Editing a minibinder against an Aspergillaceae DUF7770 protein

The target is a DUF7770 domain-containing protein from Aspergillaceae, or possibly one domain of it.

Target sequence: MNFQPPTFQAVRFIRSTEKETILNSNVLLLYAVGGETLSEGGNHWCLYLDIGLGQSVCIDITPSYNVPGVKIPGGSKAFMLISILPSLSFVSAKKSVGMQVRAGAKVKDFVDLLIQKNRHRYKFNAQGQGCRYWTDDQITLFQKSGLIVNSSQILEAREAILTKYPSLVRYPLVIGNYY

Starting binder sequence: MEFTKEEVKELAEKLRPFIFIPPYLSDVESLAEYLSIILAIPEEYFEAILEKVSSEKQKKLIRQLRELYEKKRKQ

The predicted pose of the binder on its target:
């Protein structure tokens, strides 16, 4: 076999050629976004940074692989995907909550904090679950660091993450693990 | 990259039952880069994915995408 798989790298910029543009972008607002309804009624949650001019940067914790109906022993390591997008349309989203950010915040302030605090080294459980816990945990981190500043918006986001959309049924967080 | 838009989209649809593909990645170049990243998973799981792909054309695309990722990583 001619291919040698690379060492696992959790942090991924899409596209990789845009990494510096992404990191140097100013942030106007943070959104927690619950995506399209999954088969069990819940939603995949990720973070969007409004960078102005109709553009956004999505920080998405996602399993590096997930085979439906198949348990992955020990879980799967996450990619922390960081993508620059030409819109704030939140494709297929069922819920979004905006949160005021600190004046002058840049994308790199969020990303560097996540990496410094080892938040990119995350594993989903054997069923590929854990994104809601991760998203909630980073909102807490951002608040403690002063990157997000409005307590009522933060509470609203954390309550939304505990809720299935559109059914509005509350579900406990399924915990992944940092490694 | 020598892949057509149709080839990348077709591969994405074949892989969707086995891996998460972000719906917000709409342009072909971003999707192709994501697919090359996700296909660098541990060898045992890559083999399992490849066995579920029946088209030899798509298997070739998967291998090419994984090799492209390796070349980019090496600088």
């Amino acid at each position: 076999m001619n291919f040698q798989p690379p060492t696992f790298q959790a942090v991924r910029f899409i596209r990789s050629t845009e990494k510096e543009t992404i990191l140097n972008s100013n942030v106007l607002l943070l959104y927690a976004v619950g995506g399209e309804t999954l088969s069990e009624g819940g939603n995949h949650w990720c973070l969007y940074l409004d960078i102005g001019l109709g553009q956004s940067v999505c920080i998405d914790i996602t399993p590096s692989y997930n085979v439906p109906g198949v348990k992955i022993p020990g879980g799967s390591k996450a990619f922390m995907l960081i993508s620059i997008l030409p819109s704030l349309s939140f494709v297929s989203a069922k819920k979004s909550v905006g949160m005021q950010v600190r004046a002058g915040a840049k994308v790199k302030d969020f990303v560097d904090l996540l990496i410094q605090k080892n938040r990119h080294r995350y594993k989903f459980n054997a069923q590929g679950q854990g994104c809601r816990y991760w998203t909630d945990d980073q909102i807490t981190l951002f608040q403690k660091s002063g990157l997000i500043v409005n307590s009522s918006q933060i509470l609203e986001a954390r309550e939304a993450i505990l809720t299935k959309y559109p059914s509005l049924v509350r579900y406990p967080l399924v915990i992944g693990n940092y490694y | 990259m020598e892949f057509t838009k149709e080839e990348v989209k077709e591969l994405a649809e074949k892989l969707r039952p086995f891996i998460f593909i972000p719906p917000y990645l709409s342009d072909v170049e971003s999707l192709a880069e994501y697919l090359s990243i996700i296909l660098a998973i541990p060898e045992e799981y890559f083999e399992a994915i490849l066995e579920k792909v029946s088209s030899e054309k798509q298997k070739k695309l998967i291998r090419q995408l994984r090799e492209l990722y390796e070349k980019k990583r090496k600088q």

All structures, and all verdicts on whether an edit helps or harms binding, are computed rather than measured.

Round 1. Q: Does the binder edit P22E+Y45N weaken the interaction with the target? A: Yes, the predicted interaction weakens, so the starting design remains the baseline. In a binder loop, P22 grazes target D60 and L81, whereas E22 hydrogen-bonds to target S92. In helix 3, N45 gains a contact with target Y65. The binder shifts, however, and its Y24 loses a hydrogen bond to target D60, which may outweigh those gains.

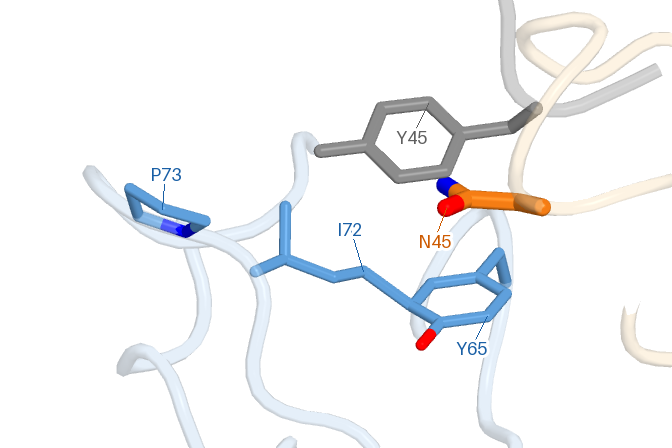
Y45N with target Y65, I72 and P73, showing the old side chain in gray, the new in orange and target residues in blue. These views use one predicted model apiece and draw its polar contacts as dashes; the description keeps to bonds found in a majority of the models.

Round 2. Q: Real talk, is Y24R+E33V bad news for binding? A: Yes, predicted binding suffers badly, and the baseline stays. Originally, loop residue Y24 lies against target C58 and L85 and hydrogen-bonds to target D60, while E33 in helix 2 hydrogen-bonds to target S16. The variant cannot be placed reliably, so losing these anchors is only a plausible explanation.

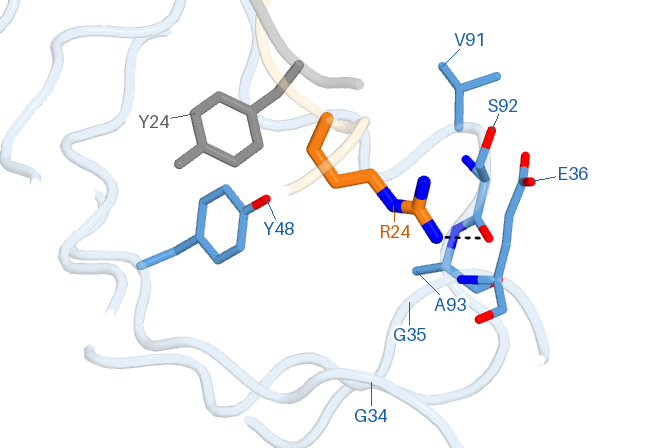
Y24R with target E36, Y48, V91 and S92.

Round 3. Q: For E44Y+Y45F, which way does binding move? A: Upward: predicted binding improves, making this the new baseline. Neither helix 3 position held a steady contact before. Now F45 rests against target Y65, V70 and I72, and Y44 brushes target V70, K71 and P73. Covering this largely nonpolar loop probably helps, though the edits' contributions cannot be separated.

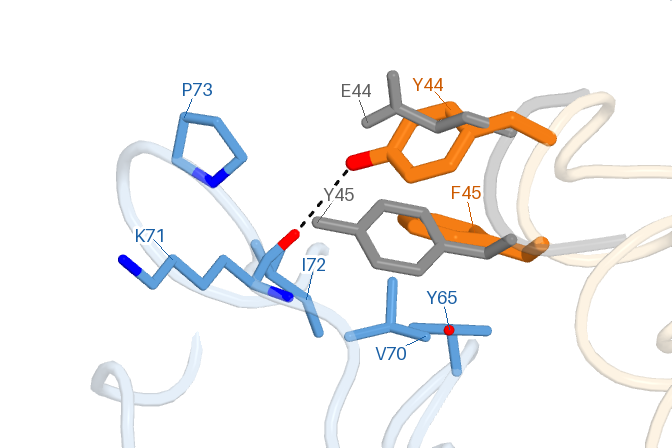
E44Y+Y45F with target Y65, V70, K71, I72 and P73.

Round 4. Q: Does F46L+Y69E weaken the interaction? A: No, the modelled interaction tightens, and both edits join the baseline. In helix 4, position 69 trades packing against target P6 for a salt bridge with target R12. Position 46 has no lasting target contact either way. The charge pairing may help, but an indirect effect of L46 is also possible.

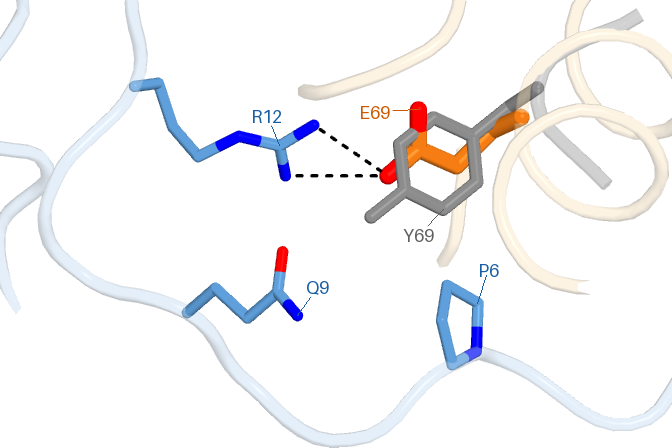
Y69E with target P6, Q9 and R12.

Round 5. Q: Is P22L+Y34D bad news for binding? A: Yes, predicted binding falls sharply, and both edits are dropped. In the baseline, Y34 in helix 2 leans on target L81, which P22 also skims. The variant has no trustworthy placement, but a carboxylate near that leucine and the acidic target D60 would probably be unfavorable.

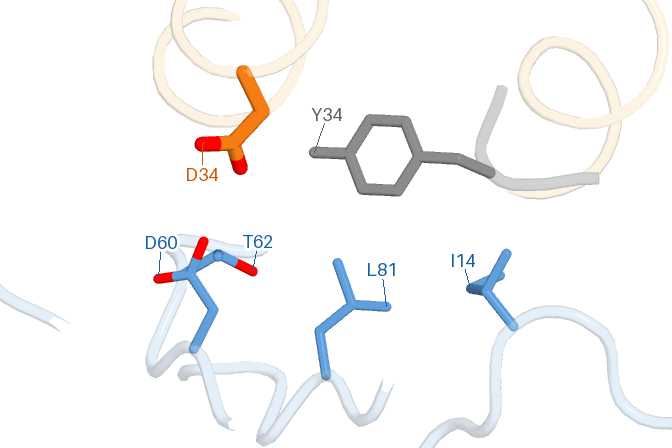
Y34D, laid onto the earlier design's pose, with target I14, D60, T62 and L81.

Round 6. Q: In which direction does F45M+E69D take binding? A: Neither: predicted binding is about the same, and the baseline stands. Position 45 exchanges target Y65 for target I72, while the shorter D69 keeps the salt bridge to target R12. Preserving a nonpolar side chain and a negative charge may explain the tolerance.

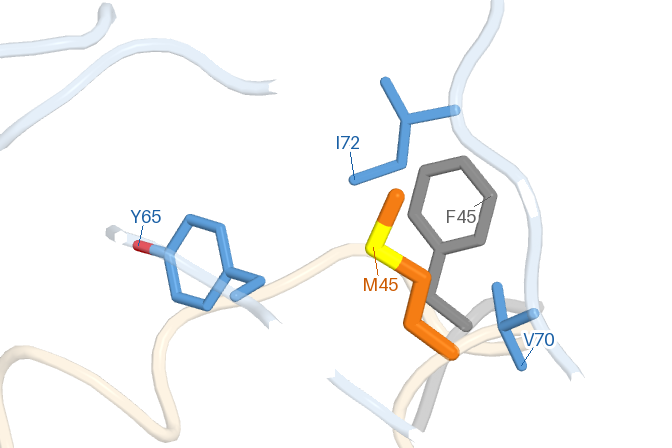
F45M with target Y65, V70 and I72.

Round 7. Q: Does S26N+S36A+I37N+I41G loosen the interaction? A: No, it is predicted to tighten, and all four edits enter the baseline. In helix 2, I37 touched target R12 and F79, whereas N37 hydrogen-bonds to that arginine. G41 mostly withdraws from target Y65, and binder P42 settles there instead. Binder P22 and A48 gain target L81 and V67, respectively, although E69 loses its salt bridge. N26 only grazes target V91, and A36 has no steady contact. A polar partner for arginine and a more flexible loop may both help, but no edit is isolated.

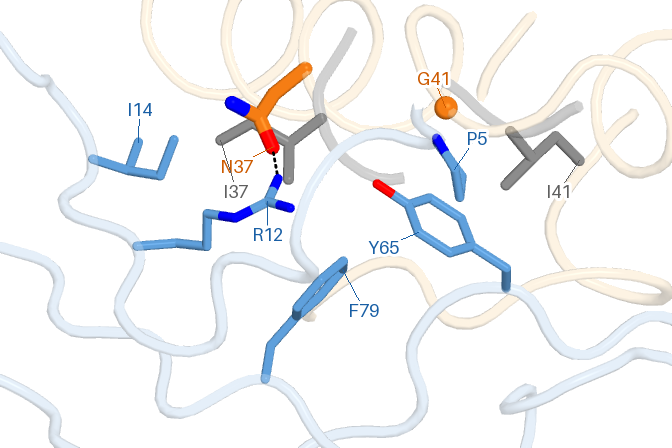
I37N+I41G with target R12, I14, Y65 and F79.

Round 8. Q: Frankly, is F45Y+K72R bad news? A: No, the prediction is neutral, so the baseline is kept. Either ring at 45 meets target Y65 and V67, and either basic residue at 72 hydrogen-bonds to target S16. The extra hydroxyl seems to matter little here.

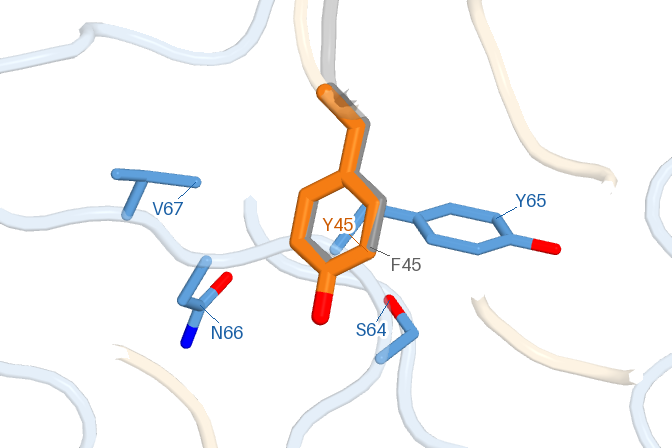
F45Y with target S64, Y65, N66 and V67.

Round 9. Q: For F18M+E33S, what is the direction of any change? A: Downward: computed binding deteriorates, and the baseline holds. E33 touches target I14 and R15 and hydrogen-bonds to target S16. The shorter S33 bonds to the backbone of target R15 instead, possibly a poor exchange. In helix 1, position 18 skims target N66, V67 and P68 either way.

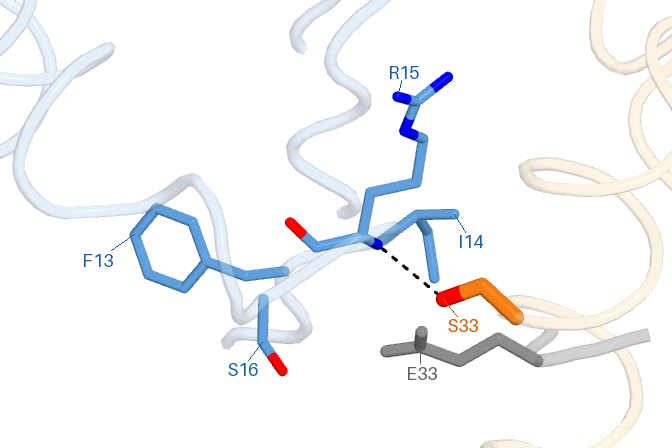
E33S with target F13, I14, R15 and S16.

Round 10. Q: Does F20L+E29Y+I38T+R73N weaken the interaction? A: Yes, greatly in the prediction, so none is kept. Loop residue F20 covers target T62 and P63, while L20 retains only the threonine. Y29 still meets target R15, T38 still meets target F79, and N73 removes a positive charge near target R12. Binder P22 leaves target L81. These modest changes do not clearly explain so large a loss.

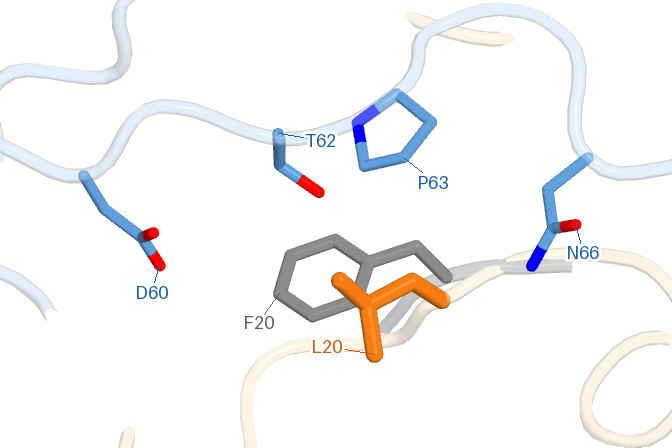
F20L with target D60, T62, P63 and N66.

Round 11. Q: Is F45W+A48M bad news for binding? A: No, it is neutral news in the model, and the baseline is unchanged. W45 keeps target Y65 and swaps target V67 for N66, while M48 touches target V67 as alanine did. This target loop appears to accept more bulk without rewarding it.

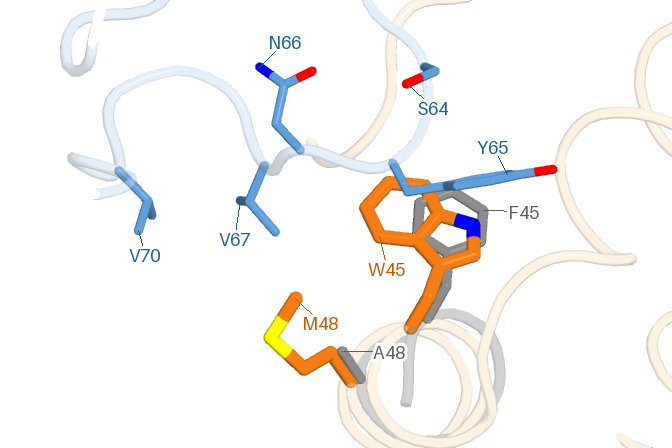
F45W+A48M with target Y65, N66, V67 and V70.

Round 12. Q: Which way does F20Y+I38V+F45S+E70Q send binding? A: Steeply downward in the prediction, so the baseline remains. Y20 hydrogen-bonds to target D60 but leaves target P63, V38 hardly reaches target F79, and S45 loses target Y65 and V67. Position 70 remains without steady contact. The binder shifts, and the lost nonpolar packing probably outweighs the new bond.

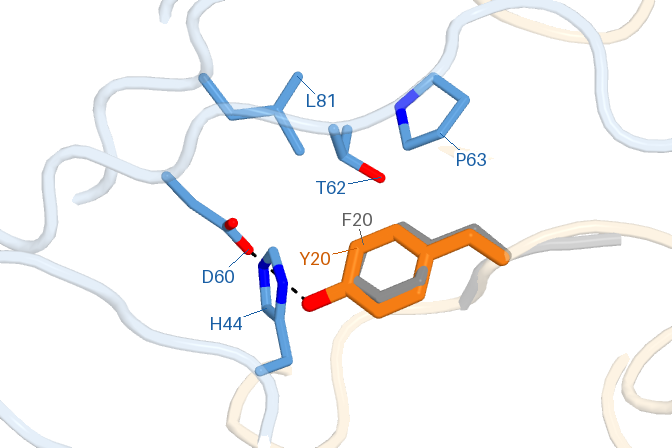
F20Y with target H44, D60, T62 and P63.

Round 13. Q: Does F20R+P22D+F45H+K52R weaken the interaction? A: Yes, the computed interaction is far weaker, and the edits are discarded. R20 abandons target T62 and P63 to hydrogen-bond with target H44. D22 loses target L81, H45 keeps only target Y65, and R52 brushes target V67 and V70. Charging the binder's nonpolar loop may drive the accompanying shift, which pulls Y24 off target C58 and L85.

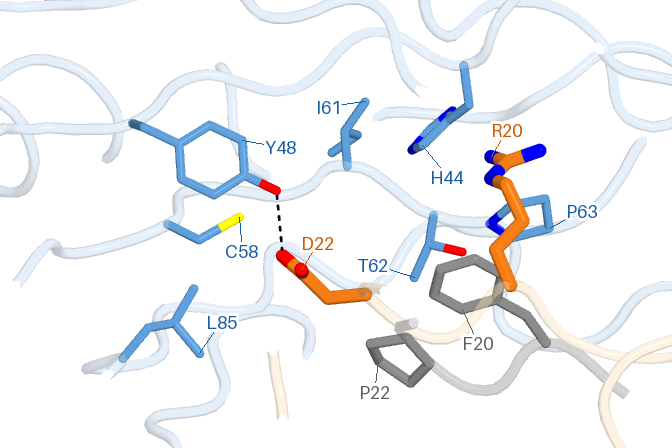
F20R+P22D with target H44, Y48, C58, T62, P63 and L85.

Round 14. Q: Honestly, is I38V+Y44I bad news? A: No, predicted binding is essentially unaffected, and the baseline carries on. V38 keeps target F79 and adds target Y65, while I44 meets target I72 as the tyrosine does. This suggests I38V was not the main problem in round 12.

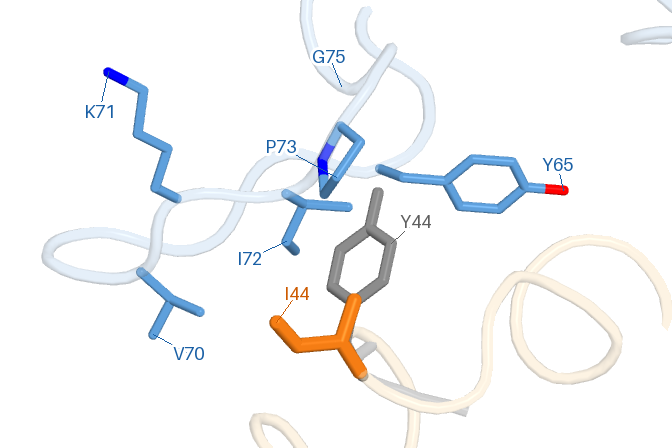
Y44I with target Y65, V70, I72 and P73.

Round 15. Q: For Y34M+A48N, where does binding go? A: Downward: modelled binding deteriorates, leaving the baseline in place. M34 preserves the contact with target L81, but N48 only grazes target V67, where alanine packed. Binder E69 regains its salt bridge to target R12. Losing a ring or placing an amide beside valine could explain the decline.

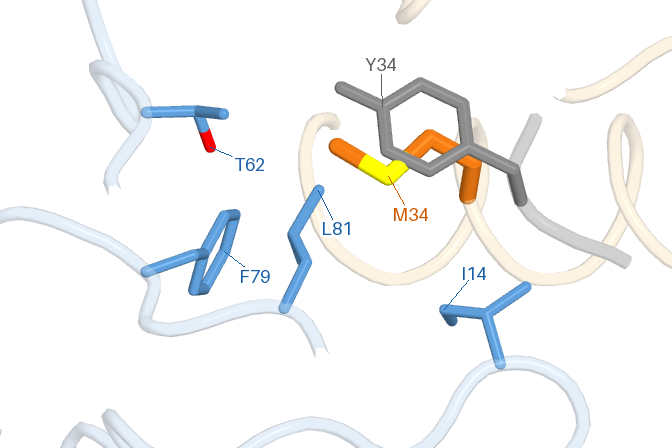
Y34M with target I14, T62, F79 and L81.

Round 16. Q: Does P42A+F45H weaken the interaction? A: Yes, severely in the model, so neither is retained. Both positions lose target Y65, positions 45 and 48 lose target V67, and the binder shifts. Rigid proline and nonpolar phenylalanine may together seat helix 3 against this target loop.

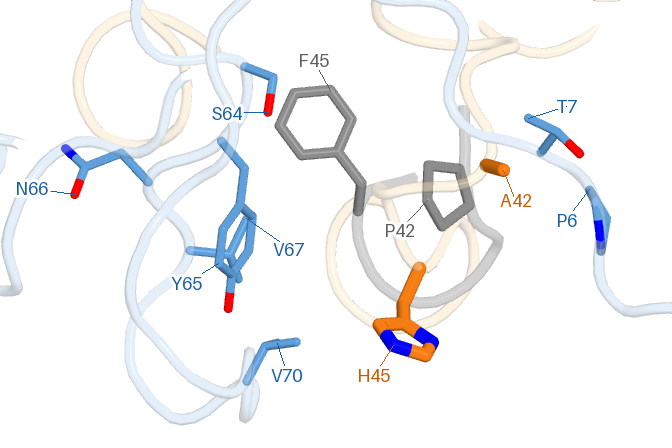
P42A+F45H with target S64, Y65, N66 and V67.

Round 17. Q: Is Y24W+G41L bad news for binding? A: Yes, expected binding suffers heavily, and the baseline stays. W24 still packs against target C58, D60 and L85 but lacks tyrosine's hydrogen bond. L41 grazes target S64 rather than Y65, and binder P42 loses target Y65 as the pose changes. The missing hydroxyl, added bulk or lost glycine flexibility could be responsible.

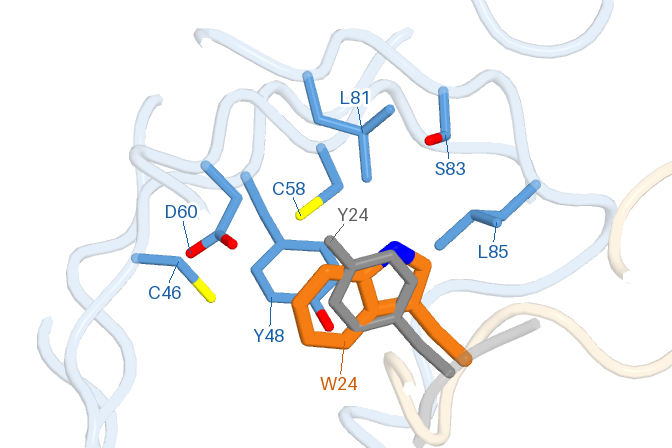
Y24W with target C46, C58, D60 and L85.

Round 18. Q: In which direction does F20L+K52Y move binding? A: Far downward in the prediction, and the edits are dropped. L20 touches target H44 instead of T62 and P63, and binder P22 loses target L81. Position 52 has no steady contact before or after, so losing the F20 ring is the likelier cause.

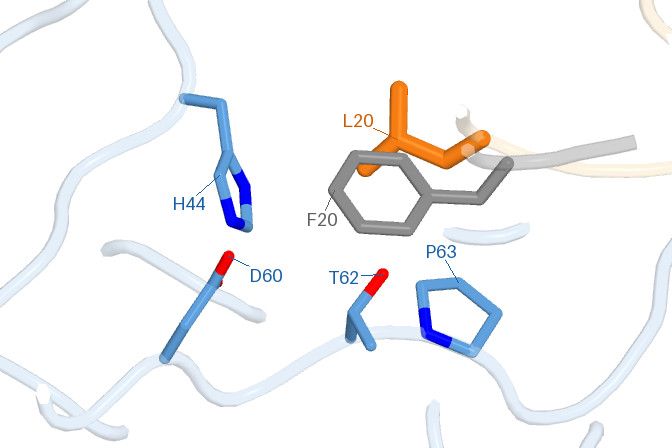
F20L with target H44, D60, T62 and P63.

The best design is the round 7 baseline, predicted to bind far better than the start. It carries S26N+S36A+I37N+I41G+E44Y+Y45F+F46L+Y69E.

Final binder sequence: MEFTKEEVKELAEKLRPFIFIPPYLNDVESLAEYLANILAGPEYFLEAILEKVSSEKQKKLIRQLRELEEKKRKQ

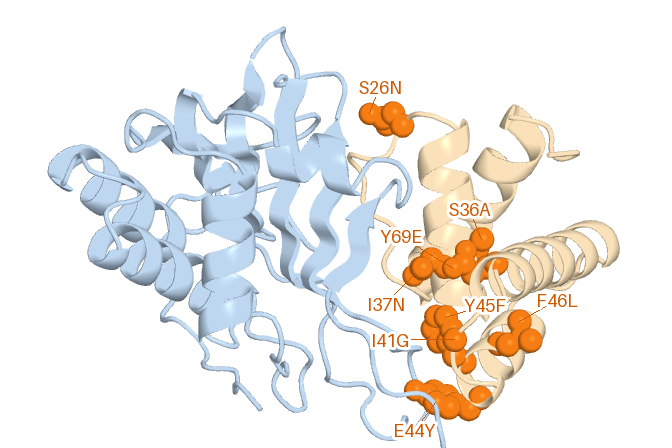
The final complex, with the target pale blue, the binder pale orange and side chains differing from the start as orange spheres.

What does this target want from a binder? The predictions favor a largely nonpolar loop, with F20 on target T62 and P63, P22 on target L81, L25 on target I14, and Y24 lying against target C58 and L85 while hydrogen-bonding to target D60. In helix 2, they favor polar partners, E33 for target S16 and N37 for target R12, alongside Y34 on target L81 and isoleucine or valine at 38 on target F79.

For the target loop from Y65 to I72, they favor binder G41 and P42 followed by hydrophobic or aromatic side chains: tyrosine or isoleucine at 44; phenylalanine, tyrosine, tryptophan or methionine at 45; and alanine or methionine at 48.

They disfavor replacing binder F20 or Y24, putting acids at 22 or 34, shortening E33, and placing serine or histidine at 45 or asparagine at 48. Because edits always come in combination, these preferences are inferences. Added hydrogen bonds or salt bridges repeatedly fail to rescue predicted binding when established contacts are lost.